The binder covers a largely helical stretch of its target, a MerR family transcriptional regulator from Chitinophaga (the sequence may represent a single domain). This surface is rich in leucine and isoleucine, with scattered polar side chains and short adjoining loops.

Target sequence: MENNDKITVEQCSQYYNIATSFLFDLDDHGLIVLTHEENTAYLDYGQLPLLEKYMRLHYDLLINMEGLEAISHLLKRVQLLHATIRHLGGEIPGY

Starting binder, an 85-residue minibinder with two helices: SDVEEELELIEKAQRKFLKNVESRLEQAEEYLKKANEAEEDEDEDGEVKKEAKKKLRKLIEEIRKDFERFIKEVEKIIKRIKKKS

Modelled complex:
């Protein structure tokens, strides 16, 4: 069901009271992923916490789009380091 | 005017934070490269990987502290903007 796990950009804009241009800007910079079906743009529900983080950084802390992109890039590199560290000496308990 | 100066301070704090974190990430990636190039000889290679893991964890913790410091610095600037208004 296409409506169970995603929200339209228009619905998202109304829920958070933010401009649709902000959502398209985030997508253009690779910060969120919008999917397009029959001329309608959608955002997966799993991305809402990420959107809320970008809203906080942008609207509350006045960080511009270039800053959001740079922060996101660095956070992805940190996540990769976390995964690599677990593989270097990670331990999974047995039964 | 005064608000514009405070906004420039936010941009400067952002650039400083990003530069510091980039430098730490480059150092962490260098440690990872050395750990991955180590041979599978258990005695010395195991020690090299264990030491690299400790250094990587420390660098990641320092990145988290850099981020917290950056956020607090920006929050202070925003409070000054609000007082001027």

All structures and binding effects described here are predicted by computation, not measured. Each trial makes its changes to the best design so far, called the reference, and is judged against it. The first reference is the starting binder, which has no reliably predicted position on the target.

## Trial 1: Q14Y and V74M

Q14Y in helix 1 and V74M in helix 2 enlarge side chains whose contacts cannot yet be assigned. The pair is computed to be unfavorable and is dropped. The binder still lacks a dependable placement, so contacts offer no explanation.

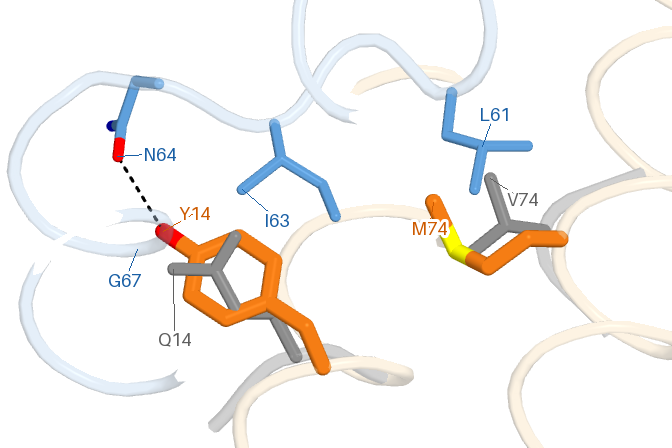
Q14Y and V74M with target Leu61, Ile63, Asn64 and Gly67; in close-ups, old side chains are gray, new ones orange and target residues blue. In every panel, a dashed line is a polar contact in that particular model; only those that persist from model to model count as bonds in the text.

## Trial 2: E22D and F67V

E22D shortens an acid in helix 1, and F67V removes a ring from helix 2; neither original residue has a known partner. The computed effect is neutral, and the reference stays. With the placement still uncertain, little can be inferred about either position.

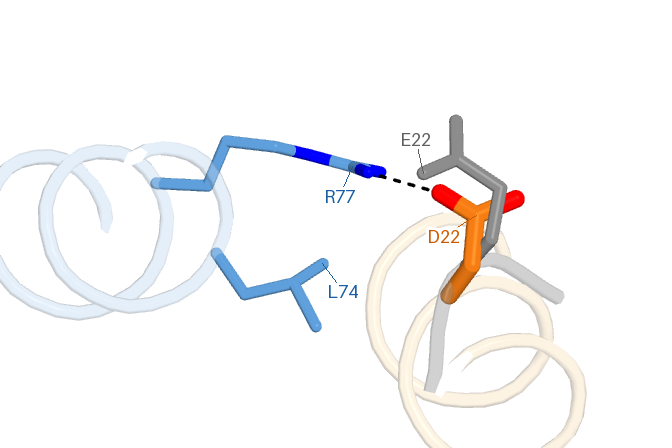
E22D with target Leu74 and Arg77.

## Trial 3: L56I and F67Y

L56I moves a side-chain branch closer to the backbone, and F67Y adds a hydroxyl, both at helix 2 positions without assigned contacts. Together they are computed to be strongly favorable and give a new reference. The binder now adopts a defined position, its Ile56 packing on target Ile85 and its Tyr67 brushing target Leu57, Ile71 and Leu75. Hydrophobic contact at well-separated points may settle the helix, although neither change can be credited alone.

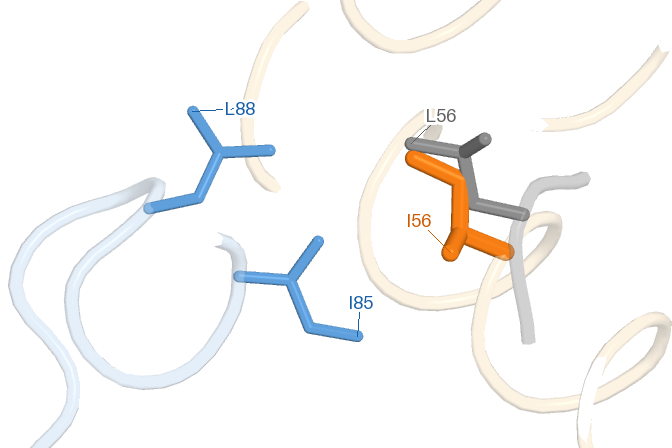
L56I with target Ile85 and Leu88.

## Trial 4: Q14W, E29M, V74Y and I78H

Q14W and E29M replace helix 1 residues that, respectively, graze target Ile63 and Gly67, and form a salt bridge with target Arg77 while touching Leu81. In helix 2, V74Y and I78H replace residues resting on target Leu61, the latter also on Leu62. The set is computed to be strongly unfavorable and is discarded. No reliable placement survives, perhaps because bulky rings crowd the site while the charge pair disappears.

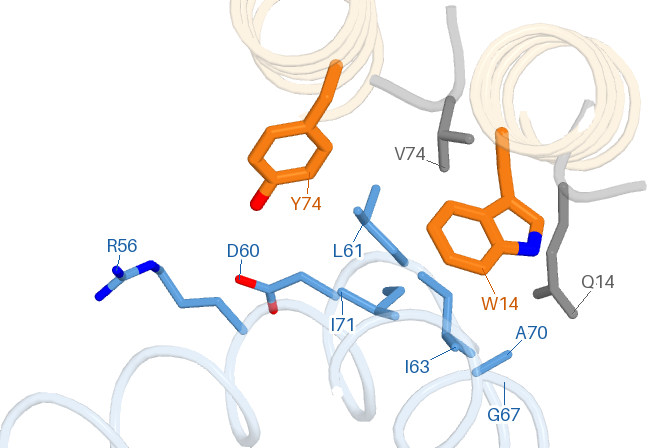
Q14W and V74Y with target Arg56, Asp60, Leu61, Ile63, Gly67, Ala70 and Ile71.

## Trial 5: L7Y, V21A and R64E

L7Y and V21A alter helix 1 residues lying against target Leu62 and Leu74, respectively; R64E reverses a helix 2 charge with no consistent partner. Computed to be favorable, this combination becomes the reference. Binder Tyr7 and Ala21 retain their contacts, Glu64 hydrogen-bonds to target His82, and binder Tyr67 now packs on target Leu75. The added bond and packing plausibly outweigh a lost salt bridge between binder Lys53 and target Glu91.

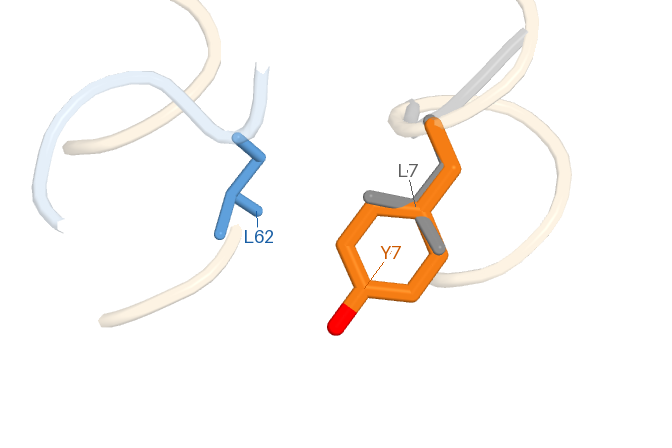
L7Y with target Leu62.

## Trial 6: I10V and I63V

I10V and I63V each trim a methyl group, from residues packed against target Leu62 and Val78, respectively. The prediction is essentially unchanged, so the reference stands. Both valines make only glancing contact, and binder Tyr67 loses its packing on target Leu75. These positions apparently tolerate a little less bulk.

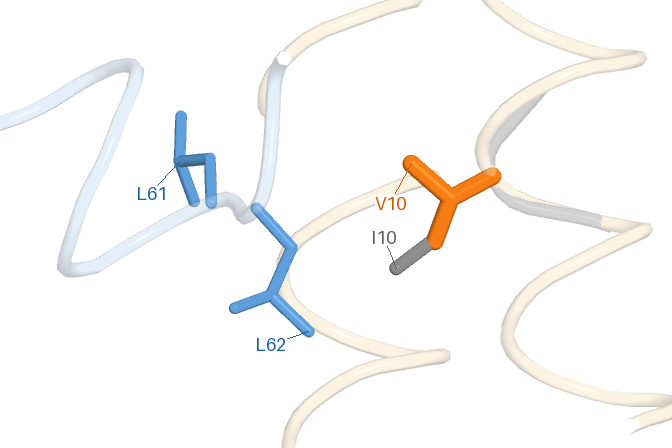
I10V with target Leu61 and Leu62.

## Trial 7: E22S and A35S

In helix 1, E22S removes a salt-bridge partner of target Arg77, and A35S adds a hydroxyl to a residue touching target Leu88. The pair is computed to make little difference and is not retained. Binder Ser22 and Ser35 merely skim target Leu74 and Leu88, respectively. This salt bridge seems dispensable, possibly because binder Glu29 can also pair with the arginine.

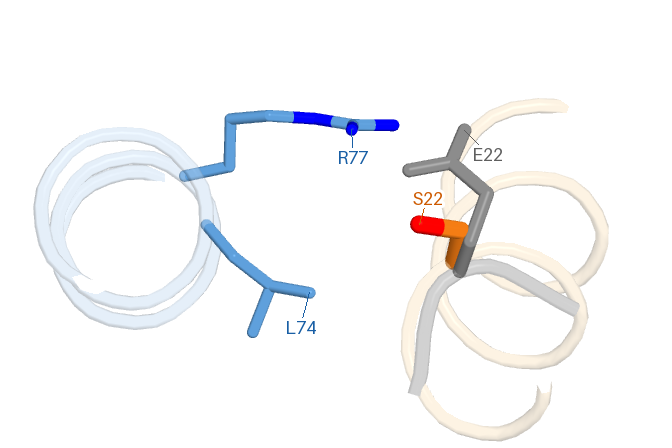
E22S with target Leu74 and Arg77.

## Trial 8: L18I, I60A, V74L and I78V

L18I reshapes a helix 1 residue lying on target Ala70, Ile71 and Leu74. In helix 2, I60A shrinks a residue against target Leu81 and His82, while V74L and I78V redistribute bulk at target Leu61, with binder Ile78 also touching Leu62. The changes are computed to be favorable and are carried forward.

Binder Leu74 now also reaches target Ile63, Ala60 keeps only target His82, and the other two retain their partners. Binder Gln14 gains a hydrogen bond to target Asn64 and packing on Gly67, while binder Phe17 meets target Ile71. The combined adjustments may let helix 1 sit more snugly.

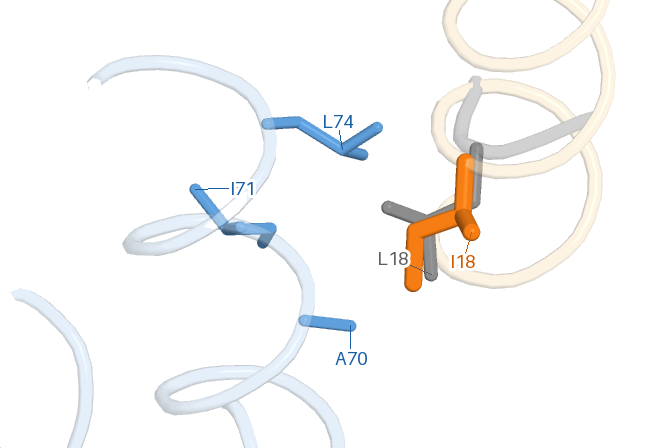
L18I with target Ala70, Ile71 and Leu74.

## Trial 9: L32H, K50F, R57E and I63L

L32H, R57E and I63L alter residues that pack on target Thr84, Ile85 and Val78, respectively; K50F replaces one with no lasting contact. The computed result is strongly unfavorable, and the reference is kept. Binder His32 and Glu57 retain their partners and Phe50 finds none, but binder Leu63 only grazes target Val78. Binder Phe17 and Ile18 lose target Ile71, and Ile18 also loses target Leu74, suggesting that helix 1 has shifted.

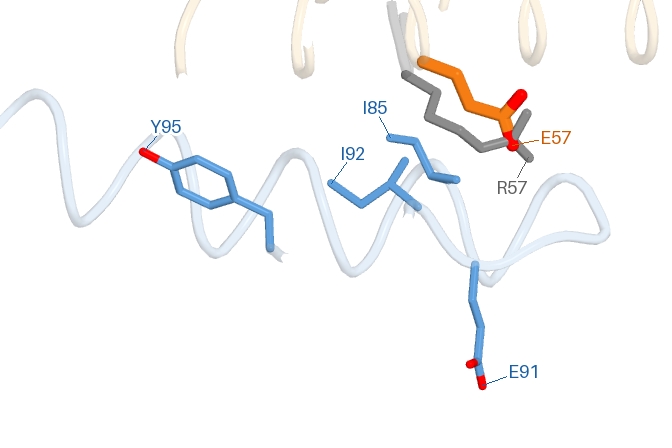
R57E with target Ile85, Glu91, Ile92 and Tyr95.

## Trial 10: Q14N, A28P, K50R and R57Y

Q14N shortens the residue that bonds to target Asn64 and rests on Gly67. A28P and R57Y replace residues on target Leu81 and Ile85, respectively, and K50R alters one without a steady partner. The group is rejected, being computed to be strongly unfavorable. Binder Asn14 packs on target Ile63 and Ile71 but loses the hydrogen bond, while the other three changes leave their own contacts as before. The missing bond may matter, and proline, which lacks a backbone NH, may distort helix 1.

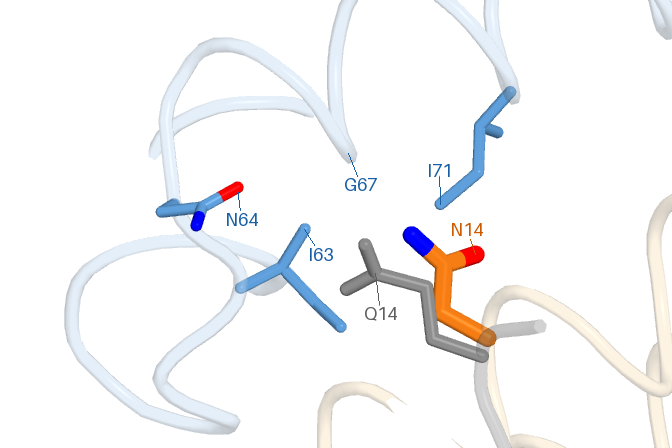
Q14N with target Ile63, Asn64, Gly67 and Ile71.

## Trial 11: Y7H and A52S

Y7H puts a smaller ring where tyrosine rests on target Leu62, and A52S alters a helix 2 residue that just reaches target Leu88. No appreciable effect is computed, leaving the reference in place. Binder His7 touches its partner only lightly, and Ser52 has no persistent contact. Both positions probably lie at forgiving edges of the interface.

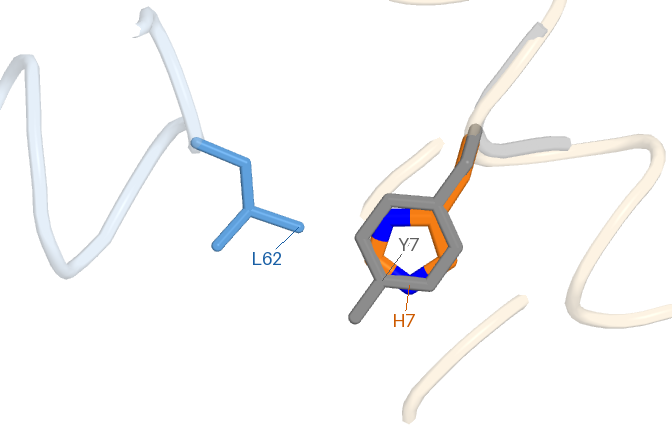
Y7H with target Leu62.

## Trial 12: K53L, A60R and F70Y

K53L replaces a lysine that hydrogen-bonds to the backbone of target Ile85 and Leu88 and packs on both and on Ile92. A60R enlarges a residue facing target His82, and F70Y adds a hydroxyl to a ring on target Ile63 and Ile71. These helix 2 changes are computed to be strongly unfavorable and are abandoned.

Binder Leu53 keeps only its packing on target Leu88, Tyr70 loosens, and Arg60 adds contact with target Val78. Leucine's side chain cannot donate hydrogen bonds, a likely cost that a new salt bridge between binder Lys49 and target Glu91 does not appear to offset.

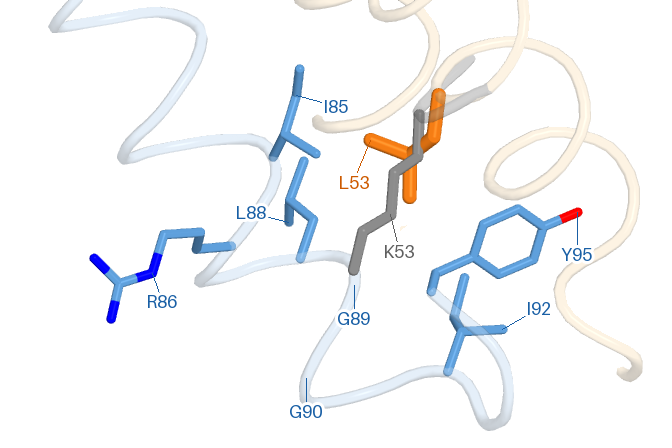
K53L with target Ile85, Arg86, Leu88, Gly89, Gly90, Ile92 and Tyr95.

## Trial 13: A28I, R57L and F70L

A28I and R57L place branched hydrophobic groups at positions touching target Leu81 and Ile85, respectively; F70L removes the ring from target Ile63 and Ile71. The outcome is computed to be strongly unfavorable, so the reference holds. Binder Ile28 and Leu57 keep their partners, but Leu70 only brushes target Ile71. Binder Leu25, Leu32 and Ala35 all lose packing, as might happen if extra bulk at position 28 props helix 1 away.

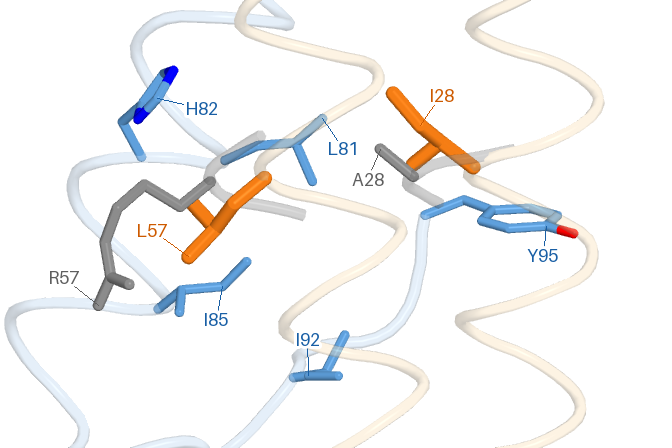
R57L and A28I with target Leu81, His82, Ile85, Ile92 and Tyr95.

## Trial 14: K49R, K53I, Y67R and E75Q

K49R alters a helix 2 residue on target Leu88 and Gly89, and K53I replaces the backbone-bonding lysine. Y67R removes a ring from target Ile71 and Leu75, while E75Q neutralizes a residue grazing target Leu61. Computed to be unfavorable, the set is not adopted. Binder Arg49 and Ile53 pack only on target Leu88, Arg67 has no stable partner, and Gln75 behaves as before. The lost backbone bonds and aromatic packing are plausible causes.

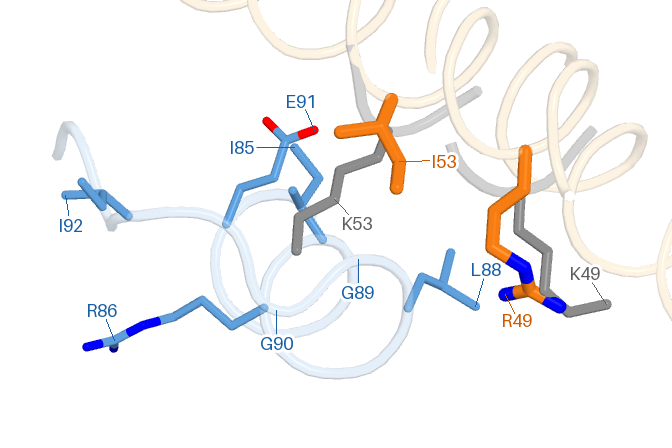
K53I and K49R with target Ile85, Arg86, Leu88, Gly89, Gly90, Glu91 and Ile92.

## Trial 15: K49Y and I71W

K49Y and I71W introduce large rings into helix 2, where the lysine touches target Leu88 and Gly89 and the isoleucine touches target Leu61. The pair is computed to be strongly unfavorable and is set aside. Binder Tyr49 bonds to the backbone of target Leu88 and Gly89, and Trp71 adds target Arg56 and Leu57. However, binder Gln14 loses its hydrogen bond, and Ile18 and Ala35 lose packing. The local gains seem to come at the expense of helix 1.

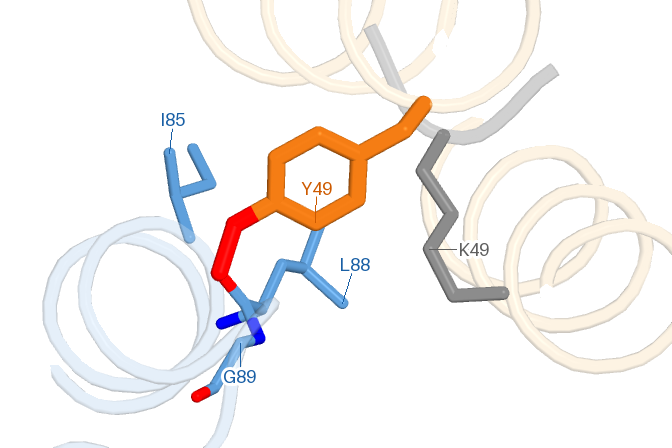
K49Y with target Ile85, Leu88 and Gly89.

## Trial 16: R57S and A60P

R57S shortens the residue lying on target Ile85, and A60P puts proline within helix 2, opposite target His82. A strongly unfavorable effect is computed, and the reference remains. Binder Ser57 scarcely reaches its partner. Pro60 adds target Leu81 and Ile85, but binder Ile18, Ala35 and Ile56 lose contacts, consistent with a distorted helix.

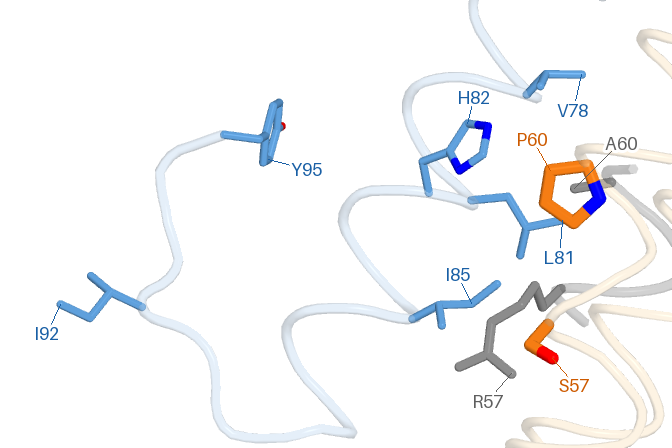
A60P and R57S with target Val78, Leu81, His82, Ile85, Ile92 and Tyr95.

## What the target asks of a binder

The best design is that of trial 8, carrying L7Y, L18I, V21A, L56I, I60A, R64E, F67Y, V74L and I78V. It is computed to be far more favorable than the start, with a confidently predicted interface.

Final sequence: SDVEEEYELIEKAQRKFIKNAESRLEQAEEYLKKANEAEEDEDEDGEVKKEAKKKIRKLAEEIEKDYERFIKELEKIVKRIKKKS

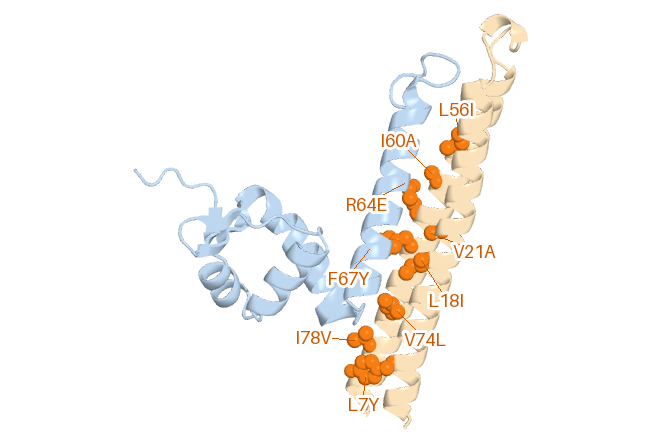
The final complex, with the target pale blue, the binder pale orange and side chains that differ from the start as orange spheres.

The predictions favor a continuous hydrophobic face across both helices. Binder Ile71, Leu74 and Val78 cover target Leu61, while binder Phe17, Ile18, Tyr67 and Phe70 surround target Ile71. Further along, binder Leu25 and Ile56 meet target Leu81, with small alanines nearby at binder positions 28 and 60.

The favored polar contacts join binder Gln14 to target Asn64, binder Glu29 to target Arg77, binder Glu64 to target His82, and binder Lys53 to the backbone of target Ile85 and Leu88. Binder Arg57, on target Ile85, also seems worth keeping, since every design replacing it is computed to be strongly unfavorable. Binder positions 7, 10, 22, 35 and 52 appear more permissive.

Because every trial combines changes, these assignments remain inferences. With that limit, the predictions argue against proline within either helix, bulky rings at binder positions 14, 71 and 74, aliphatic replacements for binder Lys53, and added contacts that cost the packing of helix 1.